# Fitting a minibinder to a glyoxalase-family enzyme

A phenylalanine on a β-strand marks this site on the target, a bacterial enzyme of the catechol 2,3-dioxygenase-like lactoylglutathione lyase family. Around its ring lie other hydrophobic side chains and several charged ones.

Target sequence: MIAALDGLGAITLFTEDLARTAAFYRDVFGLPLLFEDDASAAFRFGGTVINVLRADAAHELIEPAPVGGTDAGRRMQLTVWVADTDAVCAQLAEHGVALLNGPVDRPWEQRTATFTDPGGHVWEVAQTLSPAS

Starting binder, 92 residues: MSREEIRRIVLRLVRKIVEAKRKGSTRFSFYMLYLIDFMVQHGVEDEILDEAKESFDELISDFDDKEEAERLKQMFENALEYARDVRDARQQ

A model of the two together, with the target as the first chain:
Amino acid sequence: MIAALDGLGAITLFTEDLARTAAFYRDVFGLPLLFEDDASAAFRFGGTVINVLRADAAHELIEPAPVGGTDAGRRMQLTVWVADTDAVCAQLAEHGVALLNGPVDRPWEQRTATFTDPGGHVWEVAQTLSPAS
Amino acid sequence: MSREEIRRIVLRLVRKIVEAKRKGSTRFSFYMLYLIDFMVQHGVEDEILDEAKESFDELISDFDDKEEAERLKQMFENALEYARDVRDARQQ
């Protein structure tokens, strides 16, 4: 056990299209900008930072592992727990965001939907379903 | 880590951020994230946050592009406000 590994400080998302990907977090999520330059834009997401980084500036962060391209397949999903998945889906549609799947009631008693940002990063919104009264 | 050591590291990172910006270096964001993380991790106090702001503003005071300098001042203030907000939330 490593007790020091006890919180997530930032998520760095690699993208081939910084402008479109950053606009997604600014306009769809409505996140406040912390900083930006030609290679990156970082946004406040609660107590975490979403850092959108141009893929061609990311190599030294993860070497010797390669930076994956848009064809690499999906290896992660980010979840936001929401009170009302259907309401969020309606708002996503208003912003022109197409869903990958859902909204749907899952066997594990959540109502979920998934979508991607312009950089190909998968997000899930998930609502805990209450048993019927 | 001592208060004086924290101040020294913060002010050093401020200098690295400005230098990276002057050079057009893609490492600008790496230094910014490191500074934000460091300030959040250590709950950096207002006196040091104020010194960081003063140092940043002084270091960019000779930038030729006045609009860019004003944008940089606002970005740096946003980062300091974030660190302050996270520190304050943890103290509650």
């Amino acid at each position: 056990m490593i007790a020091a590994l006890d919180g997530l400080g930032a998520i760095t998302l690699f993208t081939e299209d910084l402008a479109r990907t950053a606009a997604f977090y600014r306009d769809v999520f409505g996140l406040p900008l912390l900083f930006e330059d030609d290679a990156s834009a970082a946004f406040r997401f609660g107590g975490t930072v979403i850092n959108v980084l141009r893929a061609d500036a990311a190599h030294e962060l993860i070497e010797p592992a390669p930076v994956g391209g848009t064809d690499a397949g999906r290896r992660m999903q980010l979840t936001v727990w929401v009170a009302d998945t259907d309401a969020v889906c309606a708002q996503l549609a208003e912003h022109g965001v197409a869903l990958l799947n859902g909204p749907v009631d899952r066997p594990w008693e959540q109502r979920t939907a998934t979508f991607t940002d312009p950089g190909g990063h998968v997000w899930e919104v998930a609502q805990t379903l209450s048993p019927a009264s | 880590m001592s208060r004086e050591e924290i101040r020294r590291i913060v002010l050093r990172l401020v200098r690295k951020i400005v230098e990276a910006k002057r050079k057009g270096s893609t490492r600008f964001s790496f230094y910014m994230l490191y500074l934000i993380d460091f300030m959040v991790q250590h709950g950096v106090e207002d006196e040091i946050l104020d010194e960081a702001k003063e140092s940043f503003d002084e270091l960019i005071s000779d930038f030729d592009d006045k609009e860019e300098a004003e944008r940089l001042k606002q970005m740096f203030e946003n980062a300091l406000e974030y660190a302050r907000d996270v520190r304050d939330a943890r103290q509650q």

All structures and binding effects described here are computer predictions, not laboratory measurements.

That phenylalanine is target F35, initially contacted by S29, M32, L33 and I36 in the binder's second helix and M75 in its fourth. Binder R27 and D85 form salt bridges with target E60 and R44, respectively. Mutations always refer to the binder, and each trial is built on and compared with the best design so far.

## 1. L33R, N78D, A79P

With L33R, N78D and A79P, predicted affinity falls steeply. Binder L33 had rested against target F35 and N51, N78 had grazed target L33 and L34, and A79 had no stable contact. Now the model cannot place the binder reliably. A charge beside the target's ring or a proline within a helix could be responsible, but their effects cannot be separated.

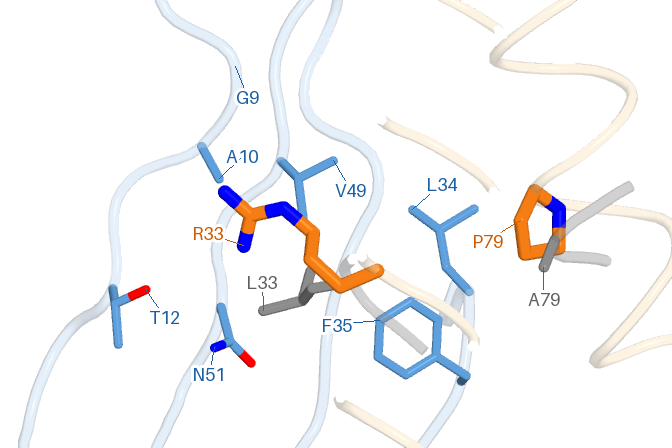
L33R and A79P near target L34, F35 and N51, with old side chains gray, new ones orange and target residues blue. Throughout, dashed lines are the polar contacts of just the one model drawn; the text follows the consensus of the predictions, so the two can differ.

## 2. R27H

R27H leaves predicted affinity about level. The salt bridge to target E60 gives way to a hydrogen bond and close contact with the same glutamate, suggesting that a polar partner suffices. Arginine stays.

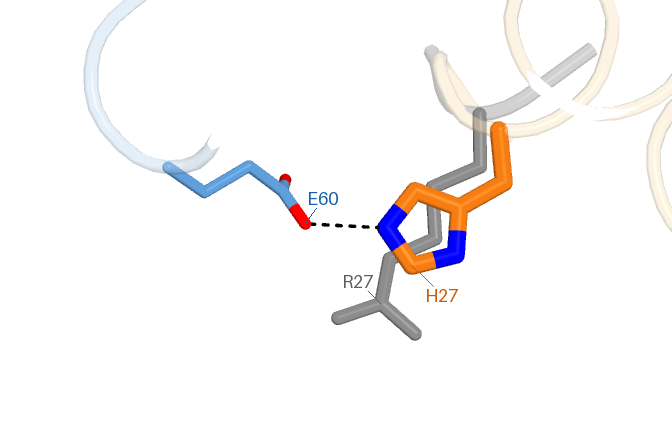
R27H beside target E60.

## 3. F28M

F28M comes out behind in the prediction. The binder's phenylalanine had lain against target D37, and with methionine no dependable complex emerges. A rigid, flat ring may brace this spot better than a flexible chain.

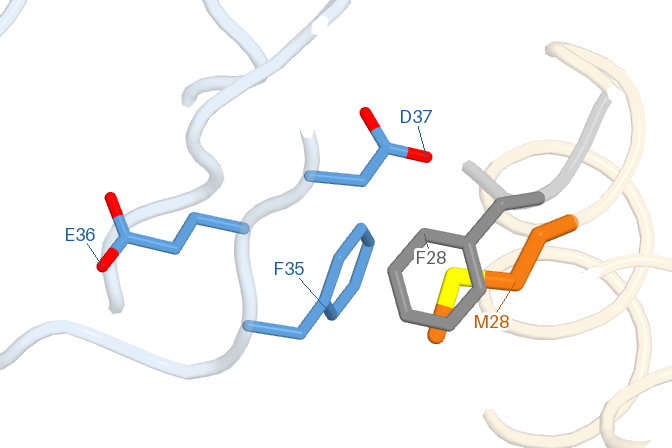
F28M near target F35, E36 and D37.

## 4. S29G, D37V

Together, S29G and D37V raise predicted affinity, and both are kept. Serine had pressed on target F35, whereas glycine only brushes target F35, D37 and S40. At binder position 37, valine grazes target G9, where aspartate had no lasting contact. Binder L33 also gains target A10 and V49. Removing a side chain and a charge may let the helix settle closer, though neither mutation can be credited alone.

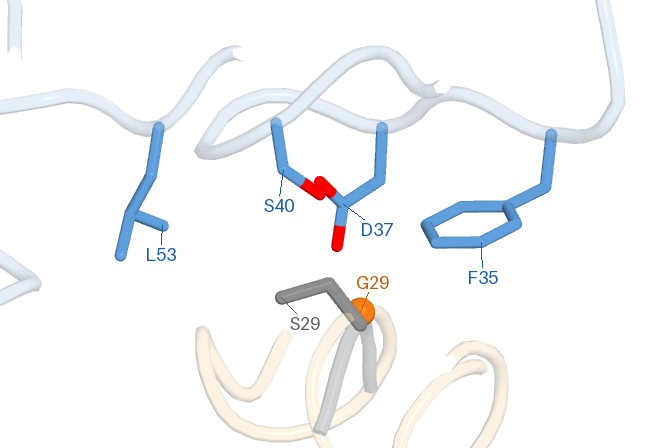
S29G among target F35, D37, S40 and L53.

## 5. A79G

The A79G variant comes out ahead in the prediction and becomes the best design so far. Both residues only skim target L34, so the gains lie nearby: binder M75 reaches target E36, while binder N78 settles against target L34 and hydrogen-bonds to the backbone of target L33. Glycine usually destabilizes a helix, but here losing a methyl group seems to allow a closer approach.

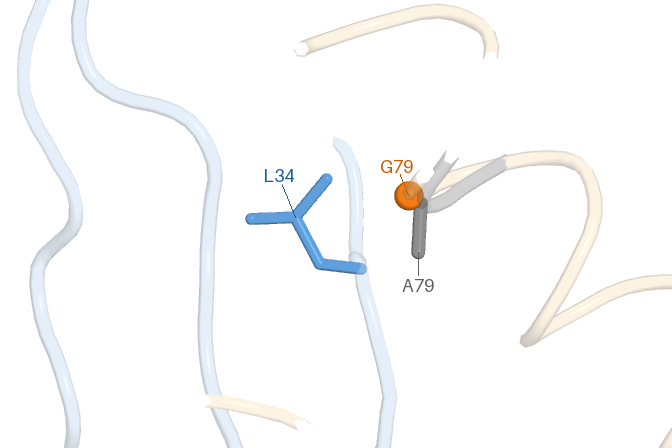
A79G next to target L34.

## 6. F30H, Y34S, Y82F

Predicted affinity rises with F30H, Y34S and Y82F, which all carry forward. Binder H30 retains the contacts with target L53 and L61 but not E60, and S34 gives up tyrosine's faint touch on target L61. Binder F82 still meets target L34, R44 and V49, and lies against G47 and T48 where tyrosine had hydrogen-bonded to their backbone. A nonpolar ring may suit that patch, but the gain belongs to the trio.

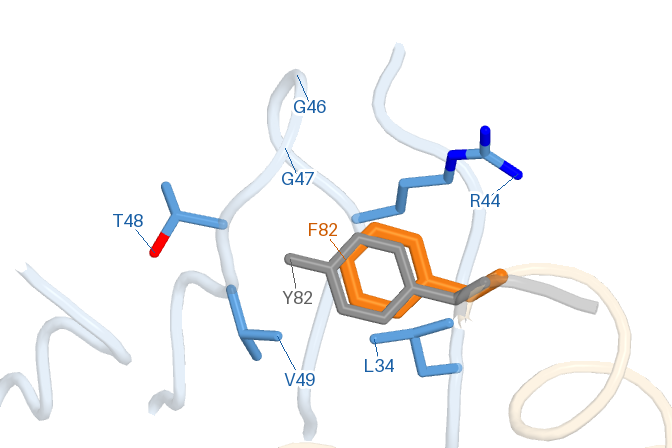
Y82F amid target L34, R44, G47, T48 and V49.

## 7. L35A

L35A makes no appreciable difference to predicted binding. Neither leucine nor alanine holds a contact with the target, which probably explains the indifference. Leucine remains.

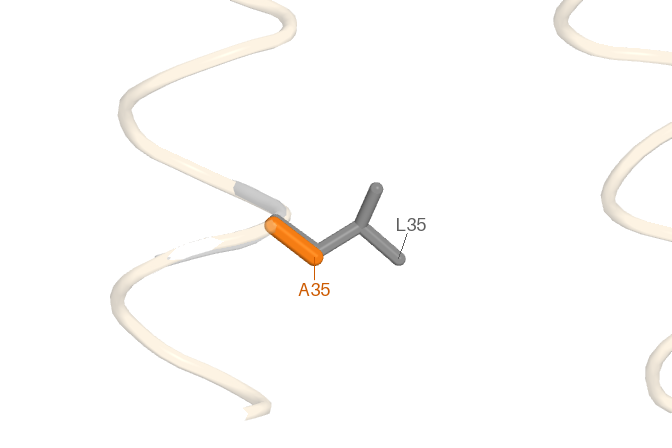
L35A, with no target residue close enough to draw.

## 8. R27M

With R27M, predicted affinity falls. Methionine only grazes target E60, and a new hydrogen bond from the backbone of binder G29 to target D37 does not compensate. Since histidine was tolerated, the position appears to need a polar partner for the glutamate, though not necessarily a full charge.

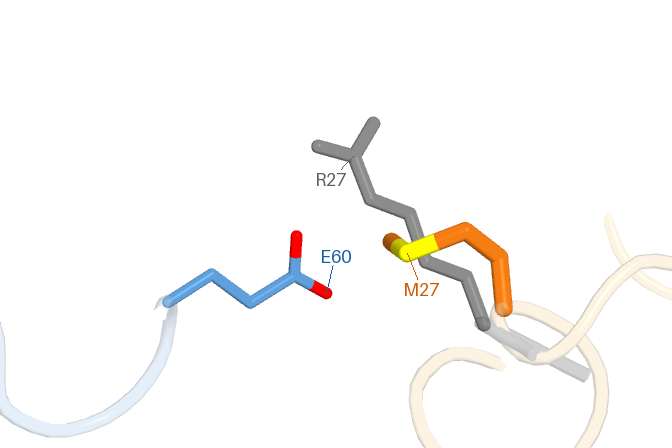
R27M beside target E60.

## 9. G29M, L33I, F82L

The combination of G29M, L33I and F82L lands far behind in the prediction, with no trustworthy placement of the binder. It disturbs both contact helices, adding bulk beside target F35, moving the branch point of the leucine that touched target A10, F35, V49 and N51, and removing the ring next to target R44. Any of these could contribute.

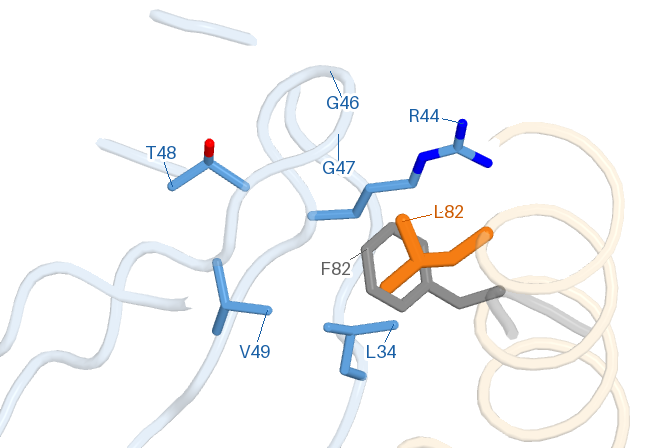
F82L near target L34, R44 and V49.

## 10. T26K, R71K

Predicted affinity holds roughly steady under T26K and R71K, so neither is adopted. Threonine had leaned on target A39, while lysine only skims target D37 and A39. Binder position 71 stays out of contact, and the backbone of binder G29 gains a hydrogen bond to target D37. The loop contact at position 26 seems dispensable.

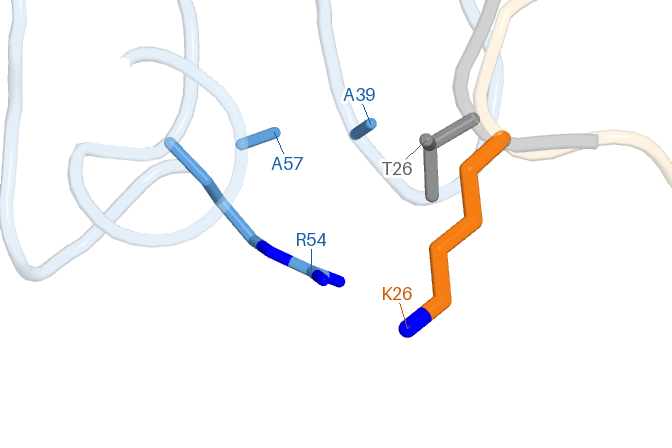
T26K near target A39, R54 and A57.

## 11. F28Y, M32V, D85Q

F28Y, M32V and D85Q bring a large drop in predicted affinity, and the binder's position becomes uncertain. The original residues had engaged target D37, F35 and R44, respectively. Valine is shorter than methionine and less suited to helices, and glutamine cannot form a salt bridge. Even the added hydroxyl at position 28 cannot be ruled out as a cause.

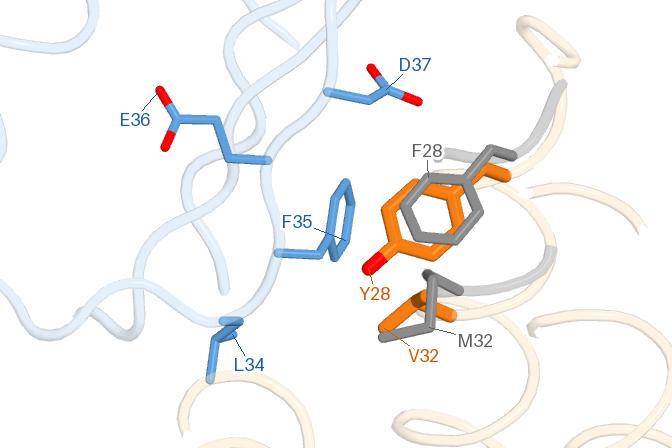
F28Y and M32V near target L34, F35, E36 and D37.

## 12. R71K

On its own, R71K is essentially neutral in the prediction and is set aside. Both side chains are positively charged, and neither engages the target consistently.

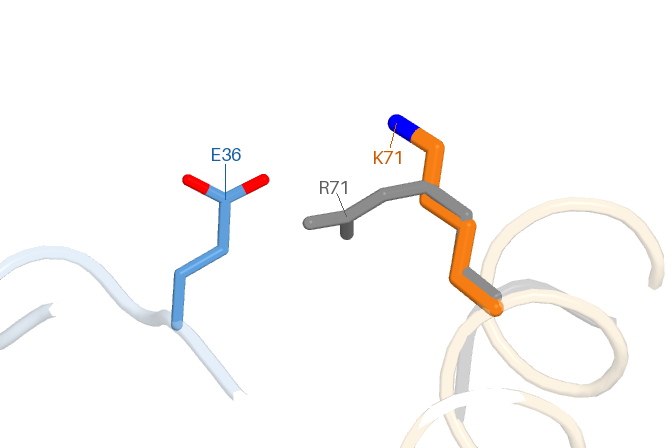
R71K in the vicinity of target E36.

## 13. F28M, G29L, N78F

Predicted affinity falls sharply with F28M, G29L and N78F, and no reliable complex is found. F28M was already unfavorable alone. In addition, leucine may crowd target F35, and phenylalanine lacks the amide with which binder N78 can hydrogen-bond to the backbone of target L33. How much each adds is unknown.

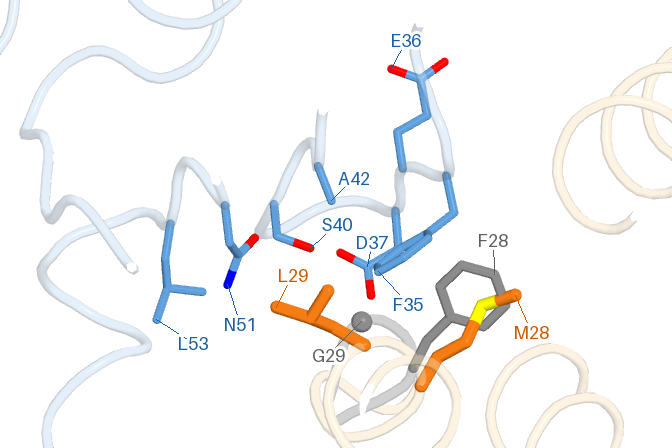
G29L and F28M near target F35, D37 and S40.

## 14. F28L, V37L, V86I

The design carrying F28L, V37L and V86I comes out behind in the prediction. Binder L28 still touches target D37, L37 sits against target G9 and A10, and I86 firms up a contact with target G47. The backbone of binder G29 also bonds to target D37. However, binder T26 loses target A39, L33 loses target A10, and F82 loses target T48. Larger side chains may prop the binder away from its earlier contacts, or the missing ring at position 28 may be the cost.

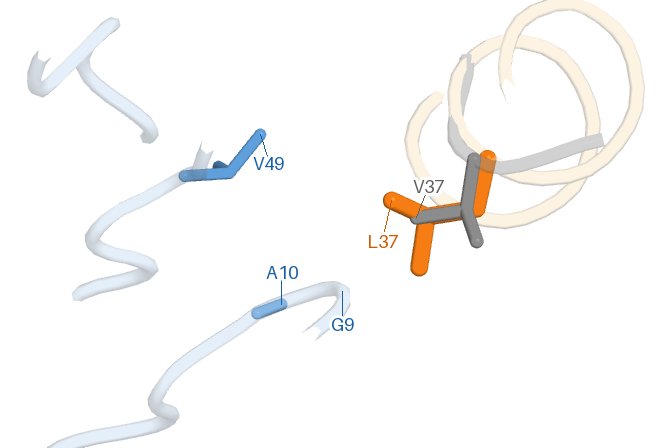
V37L beside target G9, A10 and V49.

## 15. L33M, F82Y

Pairing L33M with F82Y lowers predicted affinity greatly. Binder M33 keeps target F35 and N51 but loses A10 and V49. The restored tyrosine no longer lies against target G47 and T48, nor does it recover its former hydrogen bonds. Binder H30 also leaves target L53. Tyrosine was workable in earlier designs, which casts suspicion on methionine, but this trial does not isolate it.

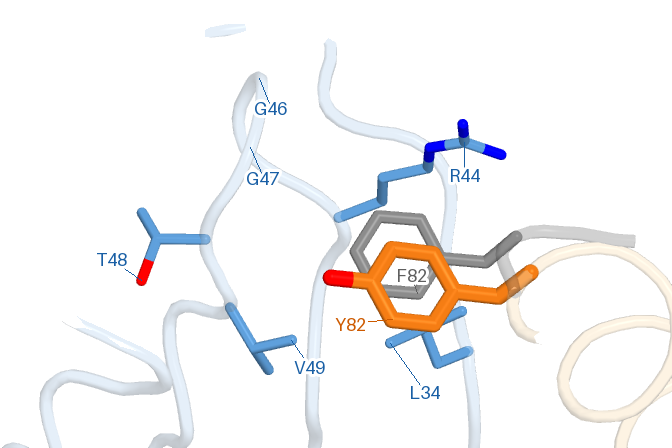
F82Y among target L34, R44, G47, T48 and V49.

## 16. G24P, R71K

G24P with R71K leaves the prediction much where it was, and neither is retained. Both positions lack steady target contacts before and after, and the binder's loop apparently accommodates proline.

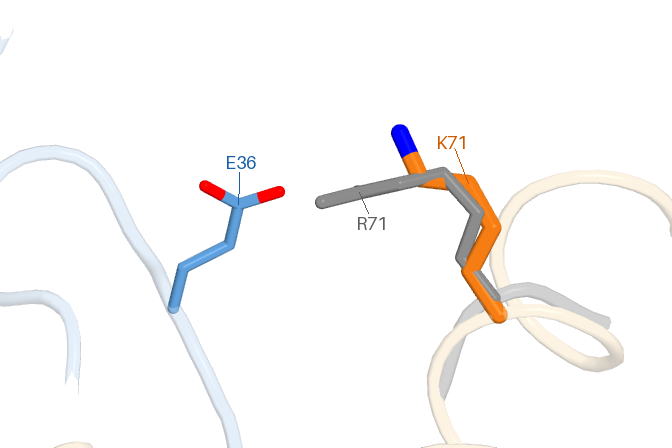
R71K with target E36 nearby.

## 17. L33F

L33F puts the design far behind in the prediction. The ring still meets target A10, F35 and V49 but loses N51. Binder T26 and H30 let go of target A39 and L53, respectively, although the backbone of G29 gains a hydrogen bond to target D37. As every replacement tried here appears in a much poorer design, leucine's shape probably matters beyond its hydrophobicity.

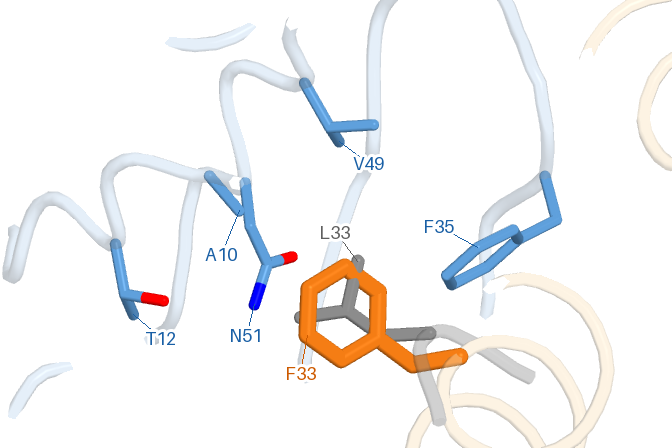
L33F among target A10, T12, F35, V49 and N51.

## The resulting design

The best design overall comes from trial 6 and carries S29G, F30H, Y34S, D37V, A79G and Y82F. It comes out far ahead of the start in the prediction, with a confidently modelled interface.

Final sequence: MSREEIRRIVLRLVRKIVEAKRKGSTRFGHYMLSLIVFMVQHGVEDEILDEAKESFDELISDFDDKEEAERLKQMFENGLEFARDVRDARQQ

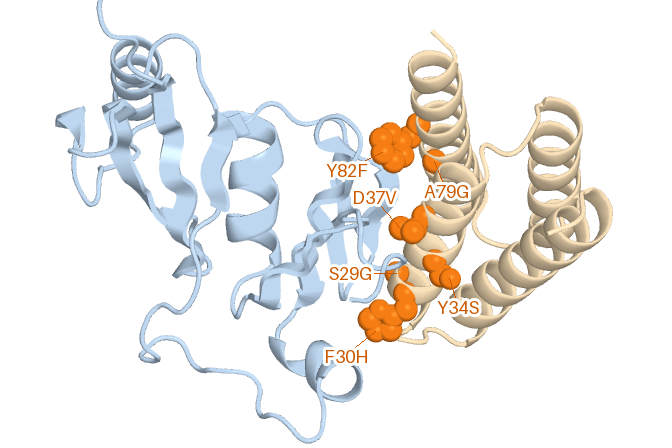
The whole final complex, with the target pale blue, the binder pale orange and side chains that differ from the start as orange spheres.

## What this target wants

The predictions favor a close hydrophobic fit around target F35, supplied by binder M32, L33, I36 and M75. Leucine at binder position 33 also reaches target A10, V49 and N51, and phenylalanine cannot stand in for it. Glycine is favored at binder position 79 and, on evidence from combined mutations only, at 29.

The preferred design has rings at three binder positions: F28 against target D37, H30 against target L53 and L61, and F82 against target L34, R44 and the G47–V49 stretch. Target E60 favors a polar partner, arginine or histidine, at binder position 27. Binder N78 and D85 add a hydrogen bond to the target's backbone and a salt bridge to target R44, though neither was tested alone.

Binder positions 24, 26, 35 and 71 tolerate the substitutions tried. The predictions argue against methionine at 27 or 28, bulk at 29 or 79, and reshaping the leucine at 33.